Side-chain changes in a minibinder directed at a deazaflavin-dependent oxidoreductase

The target is a nitroreductase family deazaflavin-dependent oxidoreductase from Actinopolymorpha alba.

Target sequence: MRRGRGKLMGMDVLILHTVGRRSGQPRETPVTWFADGEDARLIVASGGGSLHPDWYVNLMAHPDRASIELPGQEAVSVTPHRLDGVDREQAWQRVAAAQPRMAKYQSRSNREYPVIRLTLR

Starting minibinder, 69 residues: MEIDLKDVVFVIVFSNGDSLYQMKDGSVKYRDSSGYIYYFDDEDAQSILQQVLDGAKERGISYVIKRVR

Predicted complex (target, then binder):
């Protein structure tokens, strides 16, 4: 099954499947991701506004209903882990090294972006 | 997924074969060179538009912007 090339102008993109926080209805959202070792991926809840994006809210509300689609693959279940403290800082450094513009976007925001590690379930 | 031009404000055509559509409802659709279309609702649309344009500049990918009439 073909799901696109998974790249938008050099950014890695996956399709994140969640369910609505209140509705429970399926949601699909393309999200950029960054490698975190061999088996985990980082996604960043960035945006243009002061509020976290709906996909982040849905993901945290129903973490057991999350899956991801990668190019040429069926959706696989994942467990999201919102990173805090030293773990977040180390993961953020990897994100900023991979995409230096993420640090620019964060510096212009009054909201610290959540960083989420996705692991296969 | 289809893109109805009646719903489009402008399209950006990239030299690498990708295209981006700014929709009238505020969403953005991104069509990669394989023809697959990624949908970004309005909350993410302007962030992804900025990231795509910045990425094109960094990679030396030229583009033209066409307003739909």
């Amino acid at each position: 099954m073909r799901r696109g090339r998974g790249k938008l102008m050099g950014m890695d993109v996956l399709i994140l499947h969640t369910v609505g926080r209140r509705s429970g209805q399926p949601r699909e959202t393309p999200v950029t991701w960054f490698a975190d070792g061999e088996d985990a991926r980082l996604i960043v809840a960035s945006g243009g506004g002061s509020l976290h994006p709906d996909w982040y809210v849905n993901l945290m509300a129903h973490p057991d209903r999350a899956s991801i689609e990668l190019p040429g693959q069926e959706a696989v279940s994942v467990t999201p882990h919102r990173l805090d403290g030293v773990d977040r800082e180390q993961a953020w450094q990897r994100v900023a090294a991979a995409q230096p513009r993420m640090a620019k976007y964060q510096s212009r925001s009054n909201r610290e972006y959540p960083v989420i590690r996705l692991t296969l379930r | 997924m289809e893109i109805d031009l009646k719903d489009v404000v402008f399209v950006i055509v990239f030299s690498n074969g990708d295209s981006l559509y700014q929709m009238k409802d505020g969403s953005v659709k991104y069509r990669d060179s394989s023809g697959y279309i990624y949908y970004f609702d309005d909350e993410d649309a302007q962030s992804i538009l900025q990231q795509v344009l910045d990425g094109a500049k960094e990679r030396g990918i030229s583009y033209v912007i066409k307003r739909v009439r």

All structures and binding outcomes described here are computational predictions, not measurements.

1. Compared with the starting binder, the variant carrying Gly55Asn shows a predicted gain in affinity. The binder's helical Gly55 only grazes target Met9, whereas asparagine lies against target Met9 and Met11 and hydrogen-bonds to target Gln99. Binder Tyr30 also gains a hydrogen bond to the Met9 backbone. The small polar side chain probably fills space that glycine leaves empty. This variant becomes the working design, the best so far and the basis for further mutation.

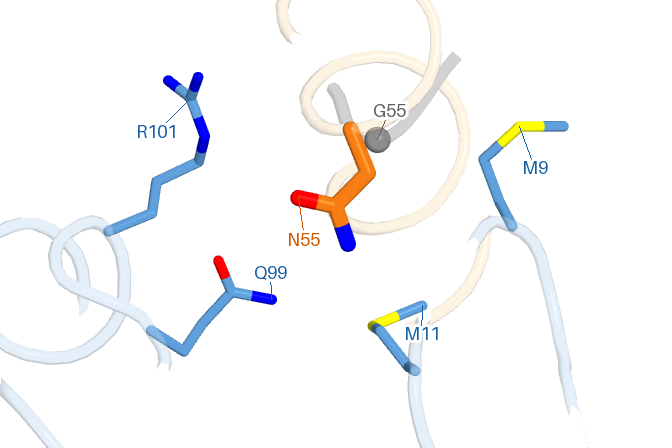
Gly55Asn beside target Met9, Met11, Gln99 and Arg101, with the old side chain in gray, the new one in orange and target residues in blue. In every panel, a dashed line is a polar contact in that particular model; the description keeps to bonds found in a majority of the models.

2. In this binder, Asp32Leu sharply reduces predicted binding. Asp32, in the binder's third strand, hydrogen-bonds to the backbone of target Arg5, which a leucine side chain cannot do. That loss may contribute, but the variant yields no reliable pose from which to establish a cause. Asp32 stays.

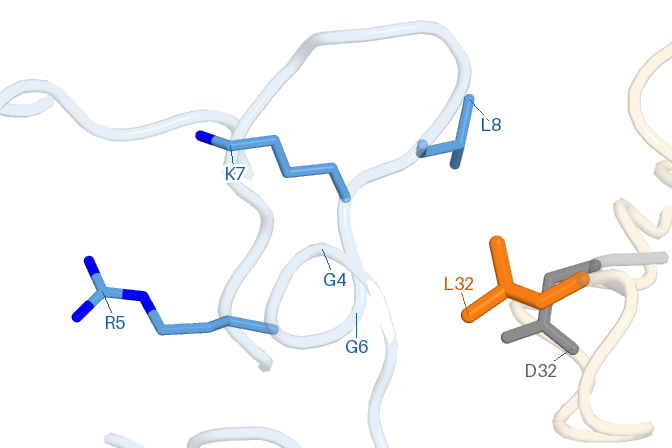
Asp32Leu with target residues Gly4 to Leu8.

3. The computed effect of Tyr36Met is a large drop in target engagement. Tyr36, in the binder's fourth strand, rests against target Arg3 and Gly4. Methionine keeps no lasting contact, and the binder adopts another pose. A flexible chain may be a poor substitute for a flat ring against this loop, and the mutation is discarded.

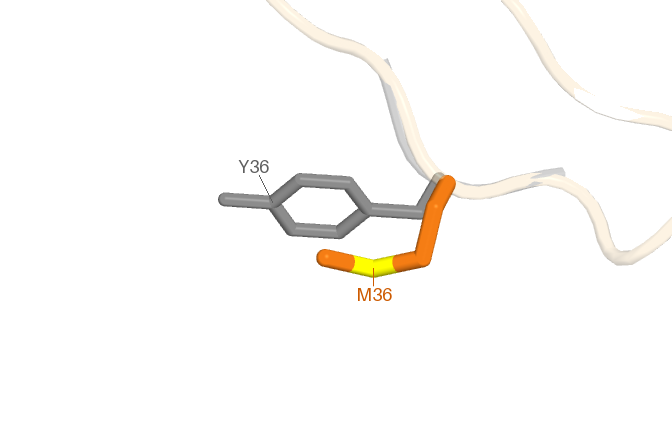
Tyr36Met, with the earlier binder superposed on the new pose and no target residue near enough to draw.

4. The variant combining Asp18Gln, Phe40Met and Ile61Val shows a large predicted loss of affinity. Beforehand, the binder's fourth-strand Phe40 lies against target Leu8 and Pro30, while its loop residue Ile61 contacts target Met9 and its second-strand Asp18 brushes it. The pose changes, and none of the replacements holds a contact. Losing the phenylalanine ring is a plausible cause, but the mutations cannot be separated here, and none is kept.

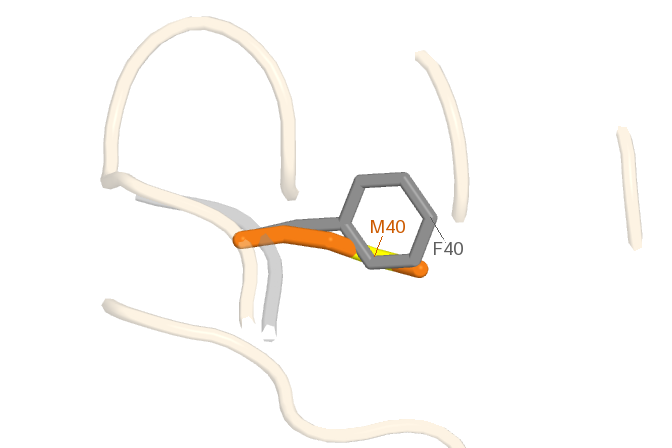
Phe40Met, with the earlier binder overlaid on the new pose and no target residue within drawing range.

5. Tyr36Trp greatly weakens modelled binding. Tryptophan fails to keep tyrosine's contacts with target Arg3 and Gly4, and the pose shifts. Binder Glu43 loses a backbone hydrogen bond to target Gly48, and binder Asp54 loses its salt bridge to target Arg101. Aromatic character alone appears insufficient, so tyrosine's particular size and shape may matter. Tyr36 remains.

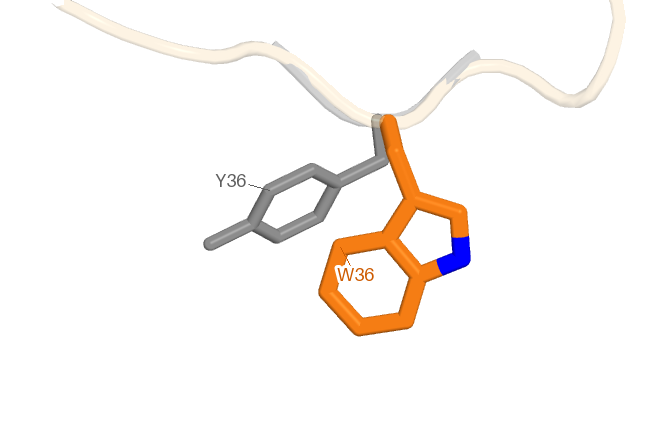
Tyr36Trp, with the earlier binder aligned to the new pose and no target residue close enough to show.

6. With Arg59Leu, predicted engagement improves on the working design. Both residues contact target Met9 from the binder's helix, and binder Asn55 now also hydrogen-bonds to the Met9 backbone. Leucine probably suits the nonpolar methionine better than a long, charged arginine does. The mutation joins Gly55Asn in the working design.

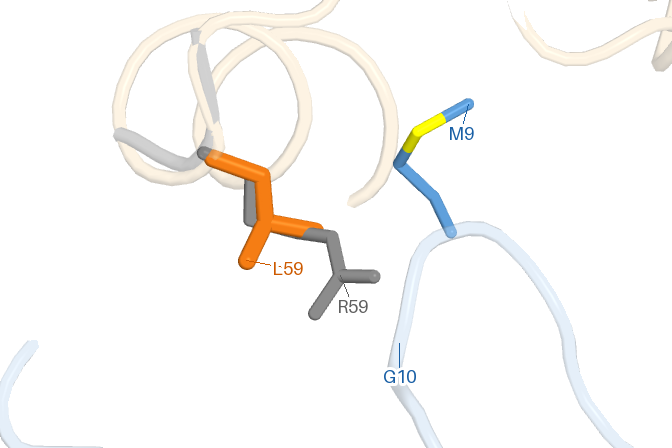
Arg59Leu beside target Met9 and Gly10.

7. The variant carrying Val11Ile, Ser19Arg and Ser47Asp shows essentially no change in predicted affinity. Binder strand positions 11 and 19 make no persistent target contact before or after. In the binder's helix, Ser47 only skims target Ser46 and Gly47, while aspartate sits against both and hydrogen-bonds to Ser46. The closer fit brings no net benefit in this combination, and the set is dropped.

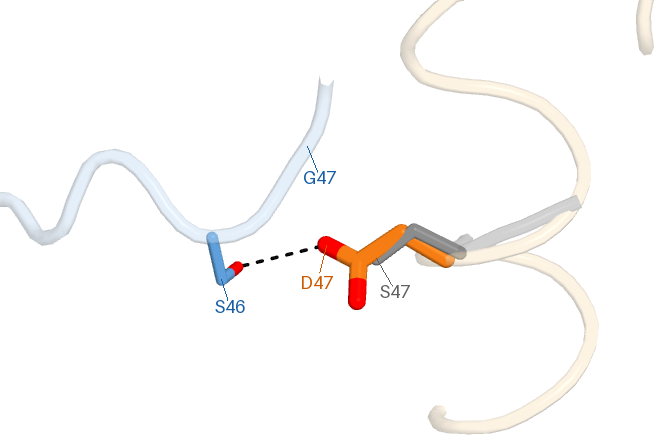
Ser47Asp next to target Ser46 and Gly47.

8. Lys24Leu does not appreciably alter predicted binding. Neither lysine nor leucine at this binder loop position stays in contact with the target, which probably explains why removing the charge matters so little. The working design is unchanged.

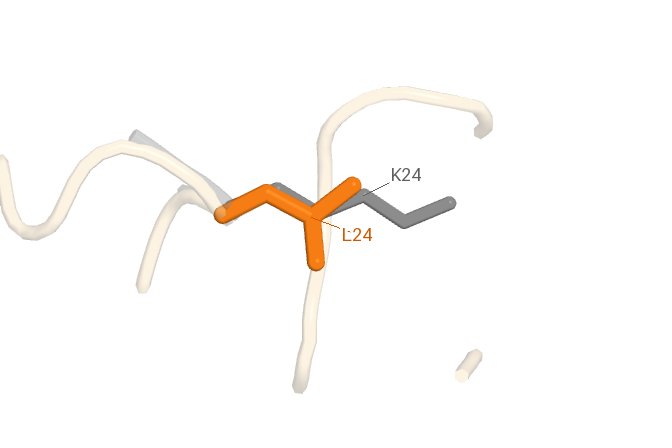
Lys24Leu, with no target residue near enough to draw.

9. With Gln50Glu, computed engagement is comparable to that of the working design. Glutamate preserves this helix position's contact with target Tyr105 and adds salt bridges to target Lys104 and Arg108. Binder Ser34 also gains a hydrogen bond to the backbone of target Arg3. The charges are complementary, but such pairs may only repay the cost of displacing water. Gln50 is retained.

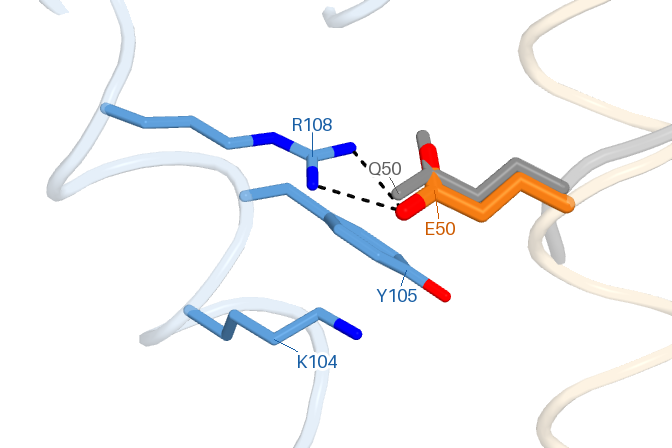
Gln50Glu with target Lys104, Tyr105 and Arg108.

10. Relative to the working design, the variant with Glu43Asp, Asp44Ile and Ser47Asp gains predicted affinity. In the binder's loop, Asp43 gives up glutamate's contact with target Pro53 but keeps the hydrogen bonds to the backbones of target Gly48 and Asp54, and still sits near the like charge of the latter. Where binder Asp44 only brushes the target, isoleucine settles against target Gly47 and Trp55. Binder Asp47 contacts target Gly47 more fully than serine does and hydrogen-bonds to the Gly48 backbone, while binder Tyr36 gains contact with target Met1. A nonpolar group beside tryptophan is an attractive explanation, but no variant isolates it. All three mutations are carried forward.

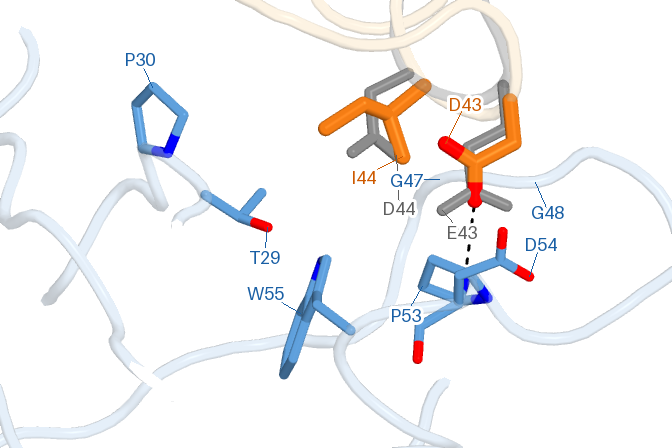
Glu43Asp and Asp44Ile among target Thr29, Pro30, Gly47, Gly48, Pro53, Asp54 and Trp55.

11. In this binder, Tyr36Arg lowers predicted binding. Tyrosine now lies along target Met1, Arg3 and Gly4 and hydrogen-bonds to the Met1 backbone, whereas arginine makes only glancing contact with target Gly4, Ile15, Glu69 and Pro71. Binder Asp32 and Ser34 lose their hold on target Arg5, and binder Tyr38 on target Leu8, although binder Ile44 and Val52 pick up target Pro53 and Leu8, respectively. As with methionine and tryptophan, the replacement seems unable to reproduce tyrosine's fit, and it is not kept.

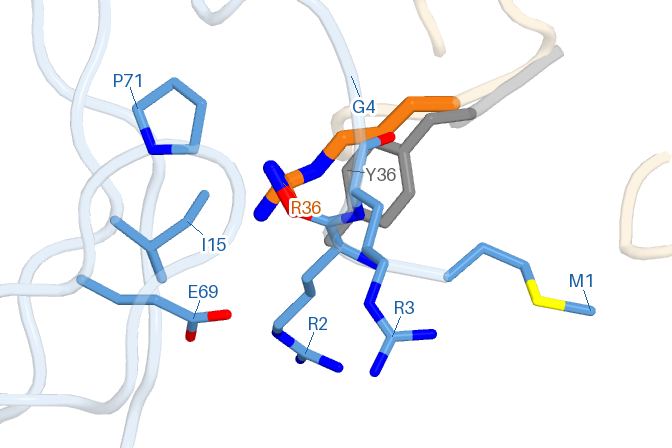
Tyr36Arg with target Met1 to Gly4, Ile15, Glu69 and Pro71.

12. Together, Asp32Leu, Gln50Glu and Val52Ile leave modelled engagement about level. Binder Leu32 loses the hydrogen bond to target Arg5 and only grazes Arg5 and Lys7. Binder Ser33 and Ser34 also release Arg5, and Tyr30 loses its bond to target Met9. In the binder's helix, Glu50 lies against target Tyr105 and pairs with Arg108, while Ile52 extends valine's Met9 contact to target Leu8. Leu32 is thus tolerated here, unlike in variant 2. The companion mutations or the intervening improvements may compensate, but the contacts do not settle which. None of the three is adopted.

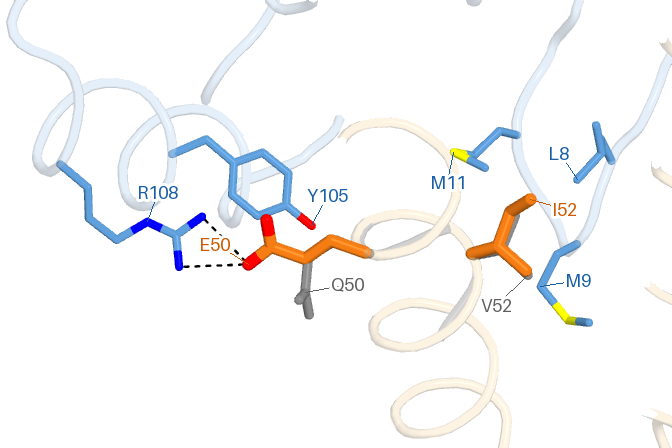
Val52Ile and Gln50Glu with target Leu8, Met9, Met11, Tyr105 and Arg108.

13. Carrying Gln50Glu alone, the updated binder shows no clear change in predicted affinity. Glutamate firms up glutamine's marginal contact with target Tyr105 and forms a salt bridge with target Arg108. Elsewhere, binder Tyr36 parts from target Met1, Asp43 from target Gly48 and Ile44 from target Gly47. Gains and losses may cancel, and Gln50 again stays.

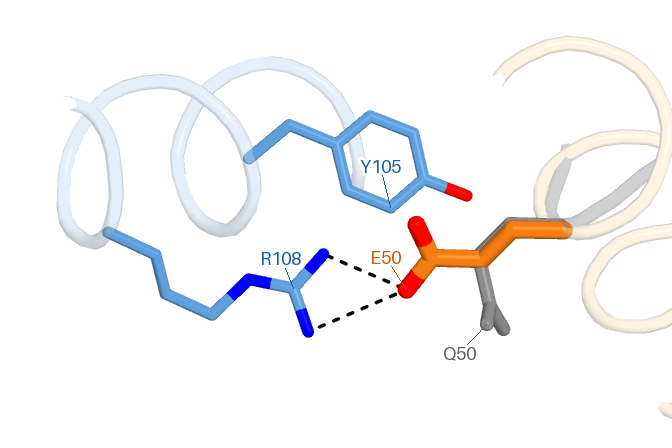
Gln50Glu beside target Tyr105 and Arg108.

14. Ser34Asp makes little difference to predicted binding. This binder loop position keeps its contact with target Arg5 and adds a salt bridge to it. However, binder Asp32 and Ser33 lose their hydrogen bonds to that residue, and Tyr36 loses contact with target Met1. The new charge appears to exchange one way of holding Arg5 for another, and it is not retained.

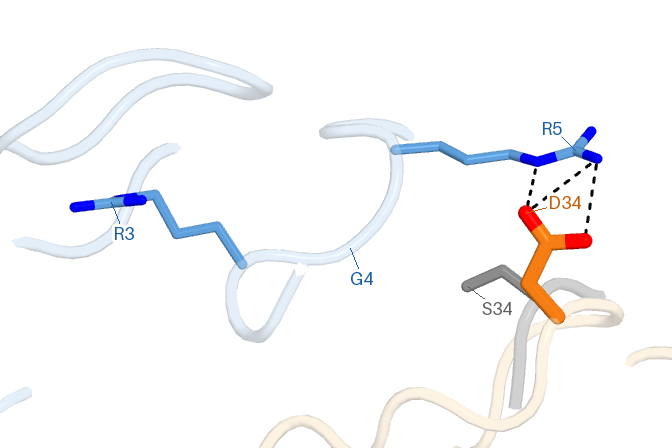
Ser34Asp alongside target Arg3, Gly4 and Arg5.

15. The computed effect of Ile61Val on engagement is negligible. The smaller loop residue still reaches target Met9. Binder Asp54 gains a salt bridge with target Arg101, while binder Tyr36 loses contact with target Met1. Either branched side chain seems adequate, which suggests that the loss in variant 4 owes more to the other mutations or to their combination. Ile61 stays.

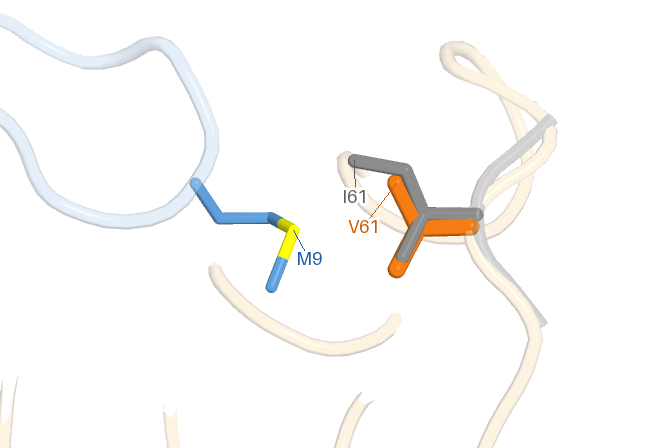
Ile61Val next to target Met9.

16. Against the working design, the variant carrying Val52Ile shows about the same predicted affinity. Both helix residues contact target Met9, and with isoleucine, binder Tyr30 loses its hydrogen bond to the Met9 backbone. The extra bulk appears to be accommodated without benefit, so Val52 remains.

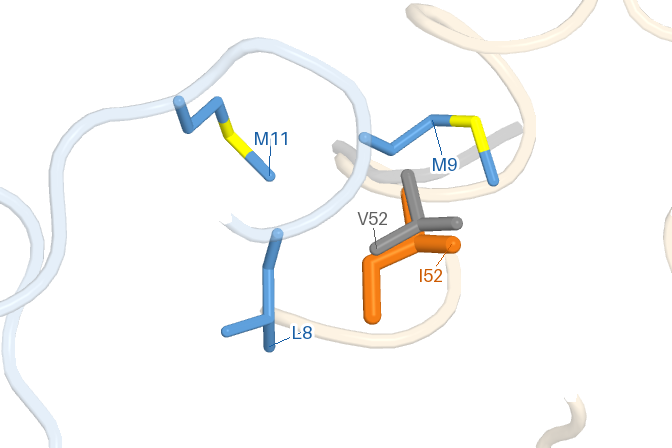
Val52Ile with target Leu8, Met9 and Met11.

The best design overall is variant 10, which carries Glu43Asp, Asp44Ile, Ser47Asp, Gly55Asn and Arg59Leu. It is predicted to bind far better than the starting design, and its interface is modelled with confidence.

Final sequence: MEIDLKDVVFVIVFSNGDSLYQMKDGSVKYRDSSGYIYYFDDDIAQDILQQVLDNAKELGISYVIKRVR

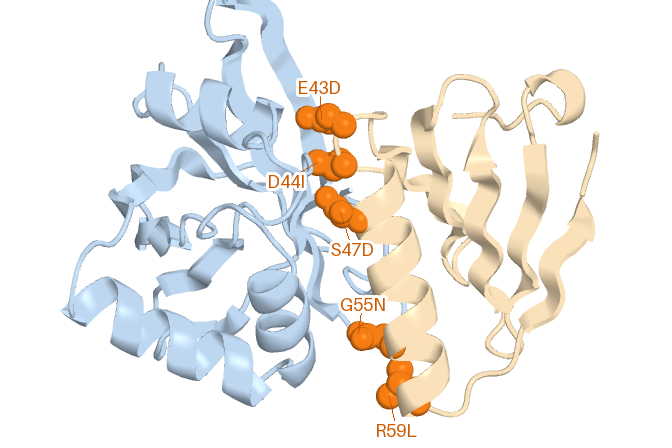
The final complex, with the target in pale blue, the binder in pale orange and side chains that differ from the start as orange spheres.

For this target, the predictions favor a largely nonpolar surround for Met9, supplied by binder Phe14, Val52, Ala56, Leu59 and Ile61, with Asn55 and Tyr30 hydrogen-bonding to its backbone. Asparagine over glycine at 55 and leucine over arginine at 59 each help on their own, while positions 52 and 61 accept valine or isoleucine.

The models also favor keeping the aromatic residues of the binder's sheet. Tyr36 lies along target Met1, Arg3 and Gly4 and outperforms every replacement tried. Tyr30, Tyr38 and Phe40 meet target Leu8, the last two also covering Pro30, though none is tested singly. Small polar residues at binder positions 32 to 34 hold target Arg5. Binder Asp43, Ile44 and Asp47 are favored as a set, offering hydrogen bonds to the backbone of target Gly48 and a nonpolar face to target Trp55. Binder Gln51, Asp54 and Glu58 provide polar and acidic partners around target Arg101 and Tyr105.

The predictions argue against replacing Tyr36 and call for caution with leucine at 32 or methionine at 40. Extra salt bridges from binder positions 34 and 50 bring no clear predicted gain, nor does leucine at position 24, away from the interface.